# Side-chain replacements in a minibinder against a Timonella senegalensis SRPBCC protein

The target, an SRPBCC domain-containing protein: MSRTDTATRIVPAEAPQAFAALTSKDALETWLPPTGMTGKIEDFDASVGGGYRMTLTLDDESLATGKTNATQDVVNVKYLEIVENEKIVQGGSFETEDPSFADGMTMTWTLEPTRRGTQVTVRADNVPDAIDQEDHITGLNSSLDNLARYLGE

The starting binder, 89 residues long: MSIKEKLYKKMKEVMEKLYGDVDMKMKAKDEDGLLNLYVKTKDNDKLQILVDYEEDDDDEYDVEIYMLINDGDKYIKKKLDGEIDEDDR

Folding the sequences together gives this model.
Amino acid sequence: MSRTDTATRIVPAEAPQAFAALTSKDALETWLPPTGMTGKIEDFDASVGGGYRMTLTLDDESLATGKTNATQDVVNVKYLEIVENEKIVQGGSFETEDPSFADGMTMTWTLEPTRRGTQVTVRADNVPDAIDQEDHITGLNSSLDNLARYLGE
Amino acid sequence: MSIKEKLYKKMKEVMEKLYGDVDMKMKAKDEDGLLNLYVKTKDNDKLQILVDYEEDDDDEYDVEIYMLINDGDKYIKKKLDGEIDEDDR
Repeated sequence: MSRTDTATRIVPAEAPQAFAALTSKDALETWLPPTGMTGKIEDFDASVGGGYRMTLTLDDESLATGKTNATQDVVNVKYLEIVENEKIVQGGSFETEDPSFADGMTMTWTLEPTRRGTQVTVRADNVPDAIDQEDHITGLNSSLDNLARYLGE
Repeated sequence: MSIKEKLYKKMKEVMEKLYGDVDMKMKAKDEDGLLNLYVKTKDNDKLQILVDYEEDDDDEYDVEIYMLINDGDKYIKKKLDGEIDEDDR
């Protein structure tokens, strides 16, 4: 049985603005990294069949075992489905030699209008067991909090 | 009793009728007009509930409730609407 992790938040923007933040390189670099990390995107193409490569770096090196080599994760993301202002499906995989992370996962973002803004929901399917579920959901909620901040400013 | 505490209590009663004992927690960051609840059932299923409440002119609250239910390898979204009086239990 594959693992699914989910998080949802109402953000203070209409669906087109929230959708634009999911398909903009500069927006994704700003809000998507969980608090405590910095992200850089390369090879960006937000169309079906396109994607990007994100390097995530820990801001506080004291949390890593080594120096800068142990402080980065690299994720390859592919846009699998785009329904404008409503839904984005992505495939994601880590660039790593660790077989615990060899399988990719699927990320589904949905946007539903509410009277207060937009309900943004993220569902991660086929999440590797090596990723602690509570830590991952905390990270997803951190990204959603950053999205709300990005959109409300 | 604040409206947030009343809504929390009502949601806990509802979830306990549906699932039995639950571990329910309110998100630490406070947002006016929005209650964000994390629920863990006995079977270790994880749910999230967003309660959007808005006072109208006569001390009643219009509520919209969004539930995210993770049932095994599926998740289900539900939306409920209602009104709650400020003096309700």

The site covered a patch of the target's sheet (including Thr6 to Ile10, Gln119 and Thr121), a loop carrying Arg115 and Arg116, and a helical flank with Gln133, Ile137 and Asp145. The binder met it mostly with its own strands.

All structures and binding effects here were computed, not measured, and may be mistaken. Each mutant was built from, and compared with, the best design up to that point, called the working design.

## Around the sheet and the arginines

Y75R replaced a tyrosine on binder strand 5 that only grazed target Thr121 and Arg123. It was predicted to make the binder far less potent, and no reliable pose emerged. A positive charge near the target's Arg123 may have been unwelcome, or the ring may have supported the binder's own structure.

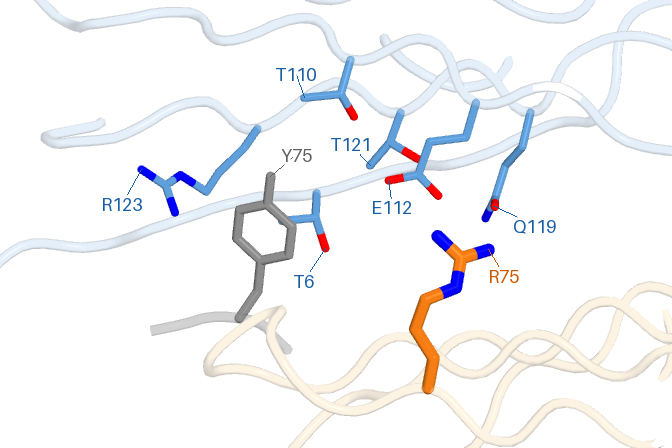
Y75R laid onto the earlier pose near target Thr121 and Arg123, with the old side chain gray, the new one orange and target residues blue. Throughout, dashed lines are the polar contacts of just the one model drawn; a bond that most other predictions lack is treated as absent in the text.

E54Y exchanged a strand 3 glutamate that formed a salt bridge with target Arg115. The computed effect was strongly unfavorable, with no dependable placement of the binder. The ring may have been too bulky beside that loop, so the result did not show that the charge was needed.

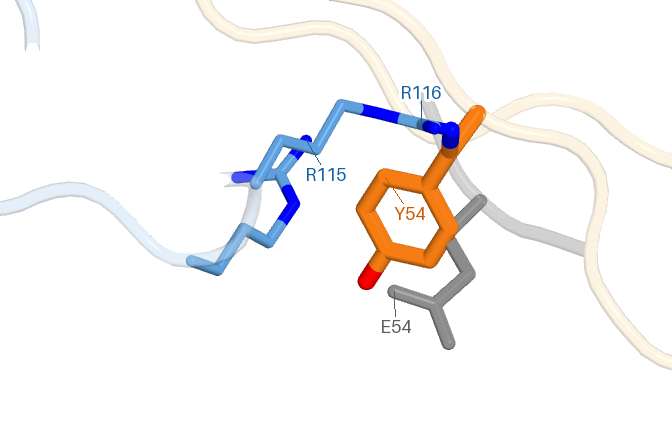
E54Y beside target Arg115 and Arg116.

K27P, Y38L and L68R came together. Binder Lys27 had paired with target Asp145, Tyr38 had brushed target Asn141, and Leu68 had packed on target Thr6, Ala7, Thr8 and Thr121. What followed was a large predicted impairment and an uncertain pose. Burying arginine against the sheet could be costly, as could a loop proline, but the effects were inseparable.

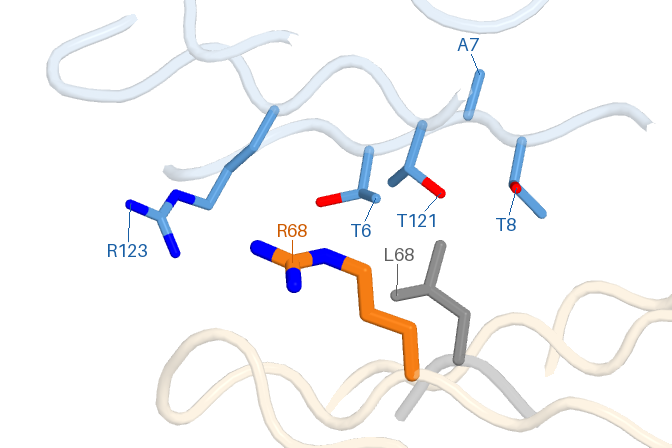
L68R with target Thr6, Ala7, Thr8 and Thr121.

K27R, E31A and E54Q altered binder residues that formed salt bridges with target Asp145, Arg9 and Arg115, respectively. The trio left the binder much less potent in the prediction, without a trustworthy complex. Losing acids while keeping a positive charge near the target's Arg9 may have hurt, though no single replacement could be blamed.

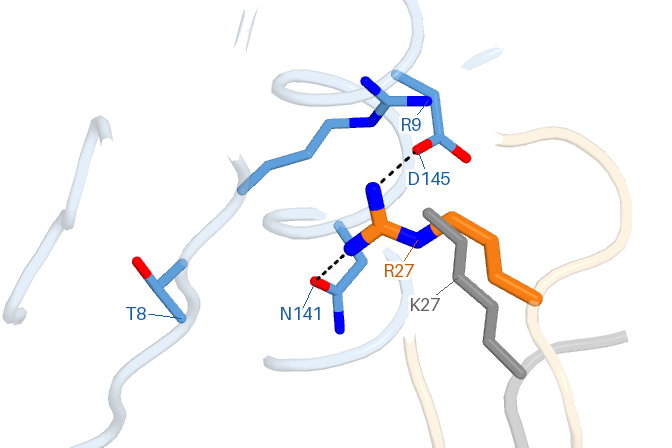
K27R near target Arg9 and Asp145.

In the G33D, Q48N and E54D mutant, the binder's Gly33 had made a backbone hydrogen bond to target Arg116, its Gln48 had bonded to the backbone of target Thr8, and its Glu54 had paired with target Arg115. The modelled effect was very unfavorable, and the pose was unresolved. The loop may have needed glycine's flexibility, or the shorter side chains may have fallen short of their partners.

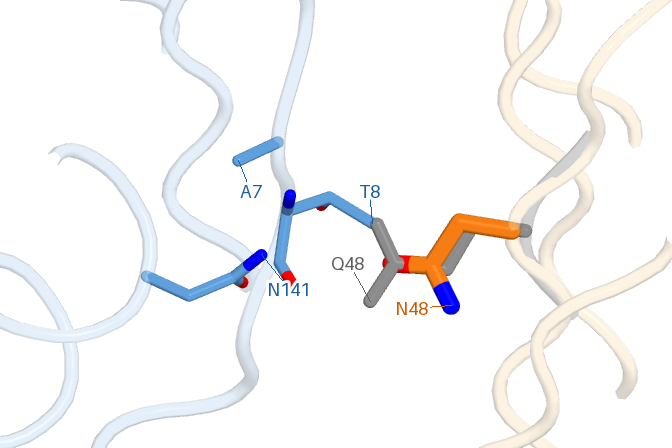
Q48N laid onto the earlier pose, near target Ala7, Thr8 and Asn141.

E31Y, G72M and D73N changed the binder's loops. Glu31 had paired with target Arg9, Gly72 had lacked a steady partner, and Asp73 had rested on target Met1. Severe impairment was predicted, with no convincing pose. The lost salt bridge was one possible cause, and strain from removing a loop glycine was another.

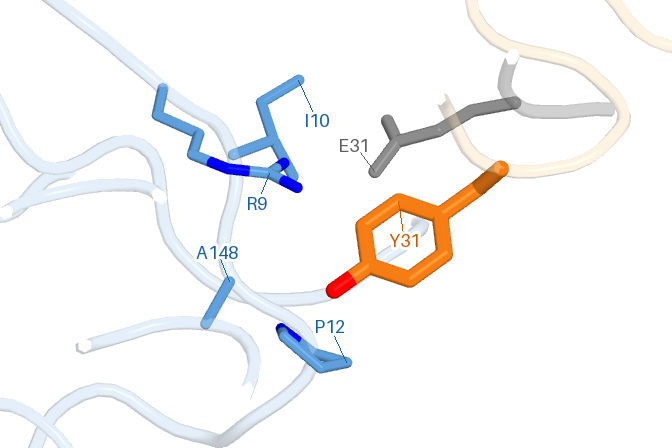
E31Y near target Arg9 and Ile10.

## Backbone contacts and the strand edges

Q48E changed only the binder glutamine that packed on target Thr8 and hydrogen-bonded to its backbone. It rendered the binder far less potent by prediction, and no clear binding mode remained. Glutamate has nearly the same shape but cannot normally donate a hydrogen bond, which suggested that the neutral amide mattered.

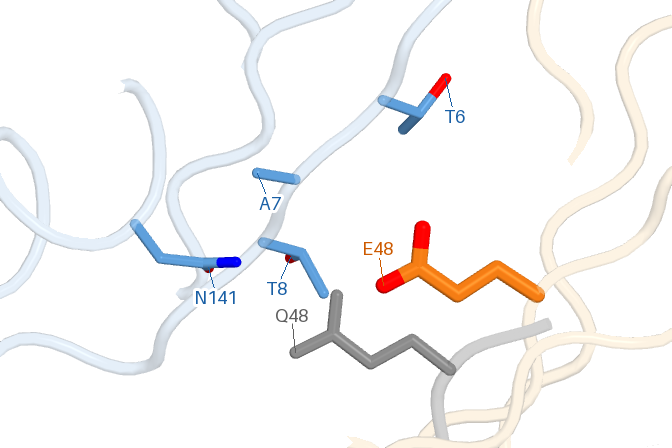
Q48E beside target Ala7 and Thr8.

D62W replaced a strand 4 aspartate with a backbone hydrogen bond to target Arg115. The expected effect on binding was strongly unfavorable, and the binder could not be placed reliably. Tryptophan probably crowded the spot, besides removing a negative charge near the arginine.

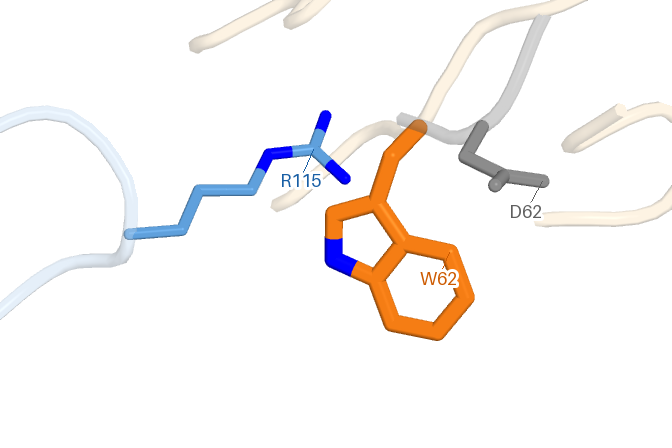
D62W laid onto the earlier pose, beside target Arg115.

Y53D, D73Y and Y75Q were combined. Binder Tyr53 had a backbone hydrogen bond to target Arg116, Asp73 touched target Met1, and Tyr75 lay lightly against target Thr121 and Arg123. The prediction was a major impairment, with no settled pose. Stripping aromatic rings from the binder's strands may have weakened its fold, but the cause stayed open.

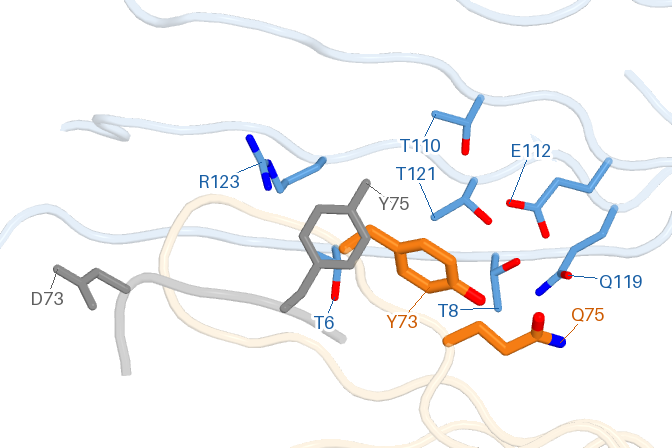
D73Y and Y75Q laid onto the earlier pose, near target Thr6, Thr121 and Arg123.

D59G removed a strand 4 side chain that had no steady contact with the target. It made the binder more potent in the prediction and was carried into the working design. The glycine made no steady contact either, so the interface did not explain the gain. It may have eased the backbone geometry or charge crowding in this acidic stretch of the binder.

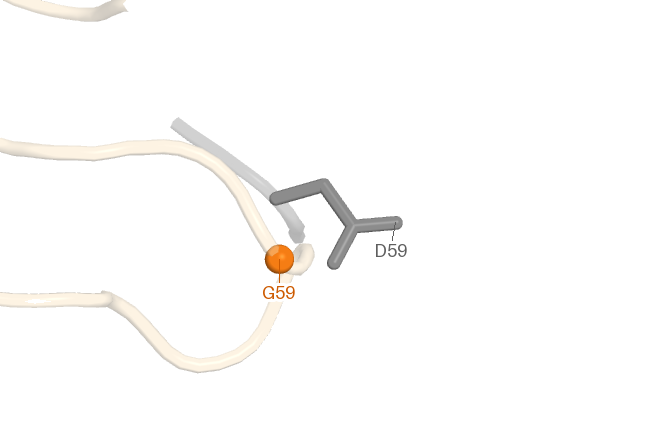
D59G, with no target residue close enough to be drawn.

## The helical flank and the central sheet

K46Y replaced a strand 3 lysine that hydrogen-bonded to target Gln133 and lay against target Glu134 and Ile137. The computed effect was favorable, and the working design now carried both D59G and K46Y. The tyrosine lost the hydrogen bond but packed on the same helix residues. A broad ring probably covered the target's nonpolar Ile137 better than a flexible, charged chain.

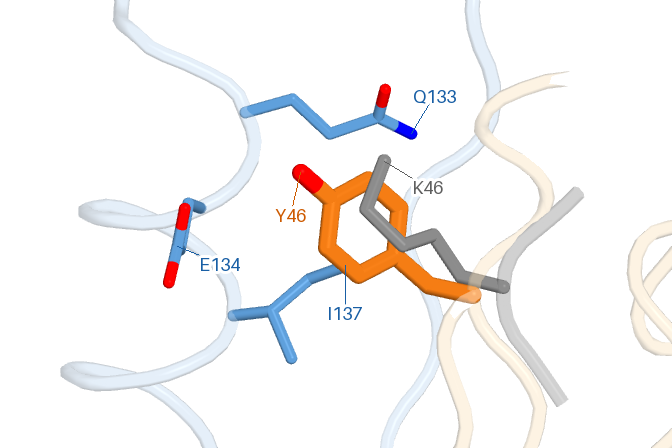
K46Y against target Gln133, Glu134 and Ile137.

L68F enlarged the binder leucine that sat on target Thr6, Ala7 and Thr8. What followed was a steep predicted loss of binding and no credible pose. Phenylalanine is also hydrophobic, so the likely problem was size or shape, consistent with the earlier setback involving the long arginine.

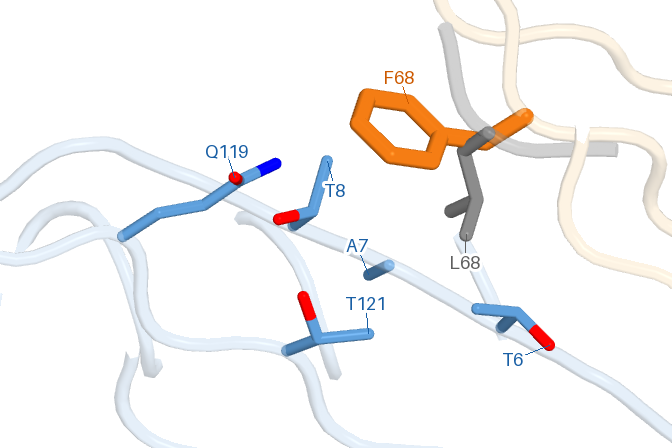
L68F against target Thr6, Ala7 and Thr8.

Y75V shortened the binder tyrosine, which in this working design just skimmed target Glu112 and Gln119. The binder became much less potent in the model. Valine packed on target Thr6, Thr121 and Arg123, but the pose shifted. Binder Gln48 lost its hold on target Thr8 and Leu50 left target Arg9, while binder Asn36 took over the bond to the Thr8 backbone. The ring may have helped set how the sheets met.

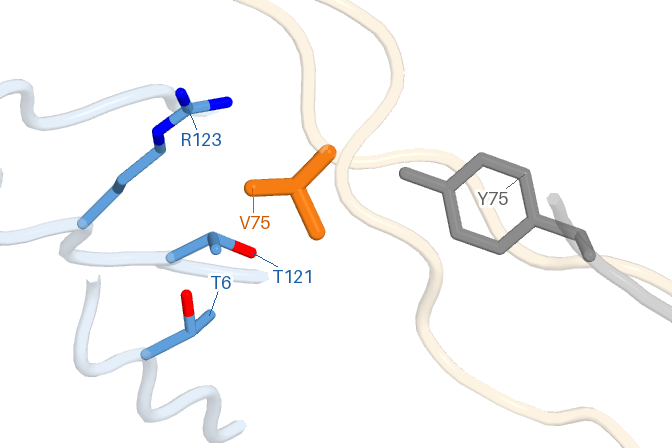
Y75V near target Thr6, Thr121 and Arg123, with the old binder laid onto the new pose.

Y53E replaced the binder tyrosine whose link to target Arg116 was a backbone hydrogen bond. The predicted effect was heavily unfavorable, leaving the pose in doubt. Such a bond need not depend on the side chain, so the contacts did not explain this. As with Y53D, an acid may have supported the strand less well than the ring.

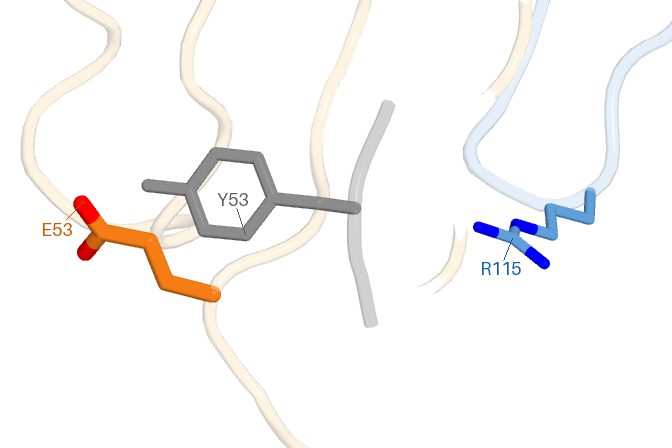
Y53E laid onto the earlier pose, near target Arg115.

L50F changed the central binder leucine, which nestled against target Thr8, Arg9, Ile10 and Gln119. A large impairment was computed, and no firm pose was found. This space probably fitted leucine too closely to accept a rigid ring.

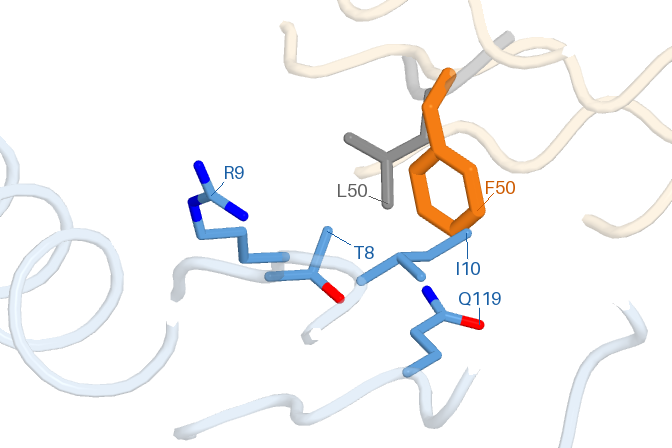
L50F among target Thr8, Arg9, Ile10 and Gln119.

## The Arg115 loop and strand 5

E54I, D57E and E64N were made together. Binder Glu54 and Glu64 had both formed salt bridges with target Arg115, while Asp57 had no steady partner. The combination was predicted to make the binder more potent, and it became the working design. Ile54 packed on target Arg115, Asn64 only grazed it, and Glu57 stayed out of steady contact. Elsewhere, binder Lys40 gained a salt bridge with target Glu134.

With binder Asp52 and Asp62 still beside that arginine, further acids may have been redundant. Isoleucine also suits a strand and is more compact than the tyrosine tried earlier, but none of these replacements was tested alone.

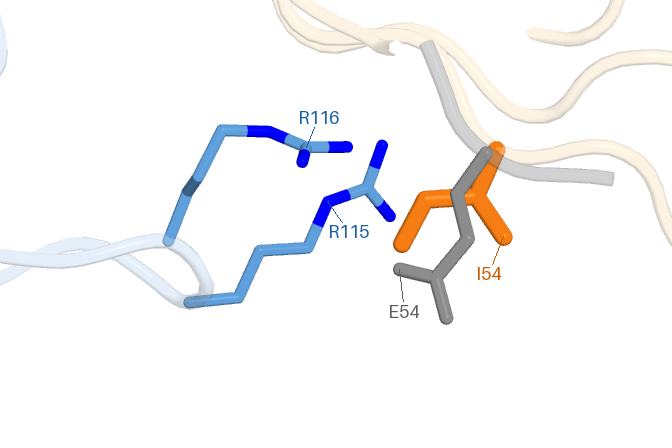
E54I beside target Arg115 and Arg116.

Y75V was tried in this background, where the binder tyrosine packed on target Thr4. The modelled effect was strongly unfavorable. Valine again met target Thr6, Thr121 and Arg123 in a shifted pose. Binder Lys25 gained a salt bridge with target Glu134, but binder Lys40 and Tyr46 lost that residue, and binder Asp23 brought a like charge near it. Once more, the tyrosine seemed to help maintain the binder's orientation.

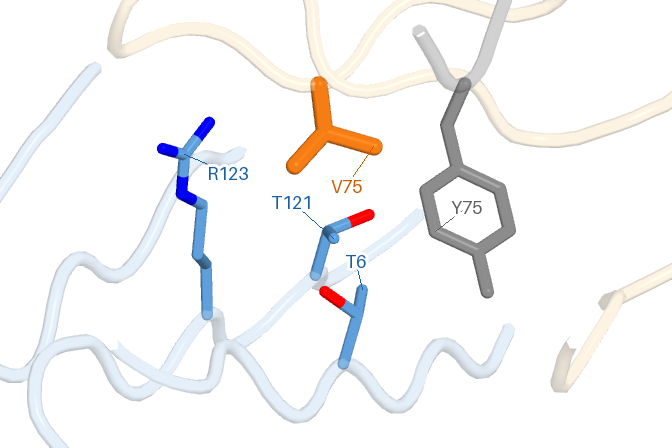
Y75V in the later background, near target Thr6, Thr121 and Arg123, with the old binder laid onto the new pose.

## What this target wants from a binder

The best design carried K46Y, E54I, D57E, D59G and E64N. Its predicted binding was far better than that of the start, and its interface was modelled with confidence.

Its sequence: MSIKEKLYKKMKEVMEKLYGDVDMKMKAKDEDGLLNLYVKTKDNDYLQILVDYIEDEDGEYDVNIYMLINDGDKYIKKKLDGEIDEDDR

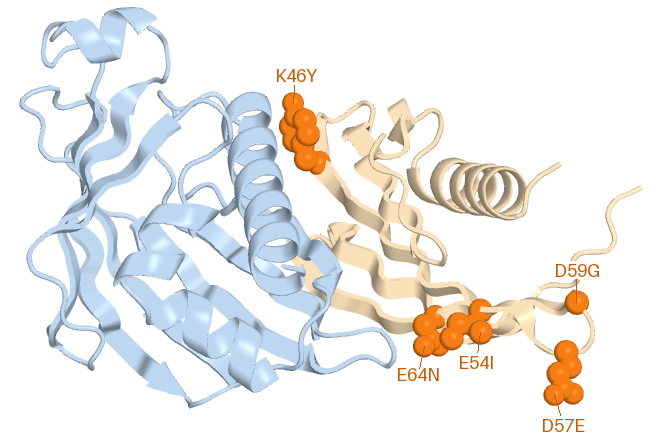
The final complex, with the target pale blue, the binder pale orange and side chains that differ from the start as orange spheres.

Against the target's sheet, the predictions favored leucines at binder positions 50 and 68 and a neutral glutamine at 48 to bond with the target's Thr8 backbone. Binder Leu34 and Tyr66 covered target Ile10, though neither was varied. On the helical flank, tyrosine was preferred to lysine at binder position 46.

The favored design kept binder Asp52 and Asp62 at the target's arginine loop, with isoleucine at 54 packing on target Arg115. Binder Lys27, Glu31, Lys40 and Lys77 paired with target Asp145, Arg9, Glu134 and Glu112, respectively, although their separate contributions were unknown. Away from the contacts, glycine was favored at binder position 59.

The predictions argued against phenylalanine at binder positions 50 and 68, an acid at 48, and bulky rings at 54 or 62. They also favored keeping binder Tyr53 and Tyr75, whose modest contacts with the target understated how poorly the tested replacements fared.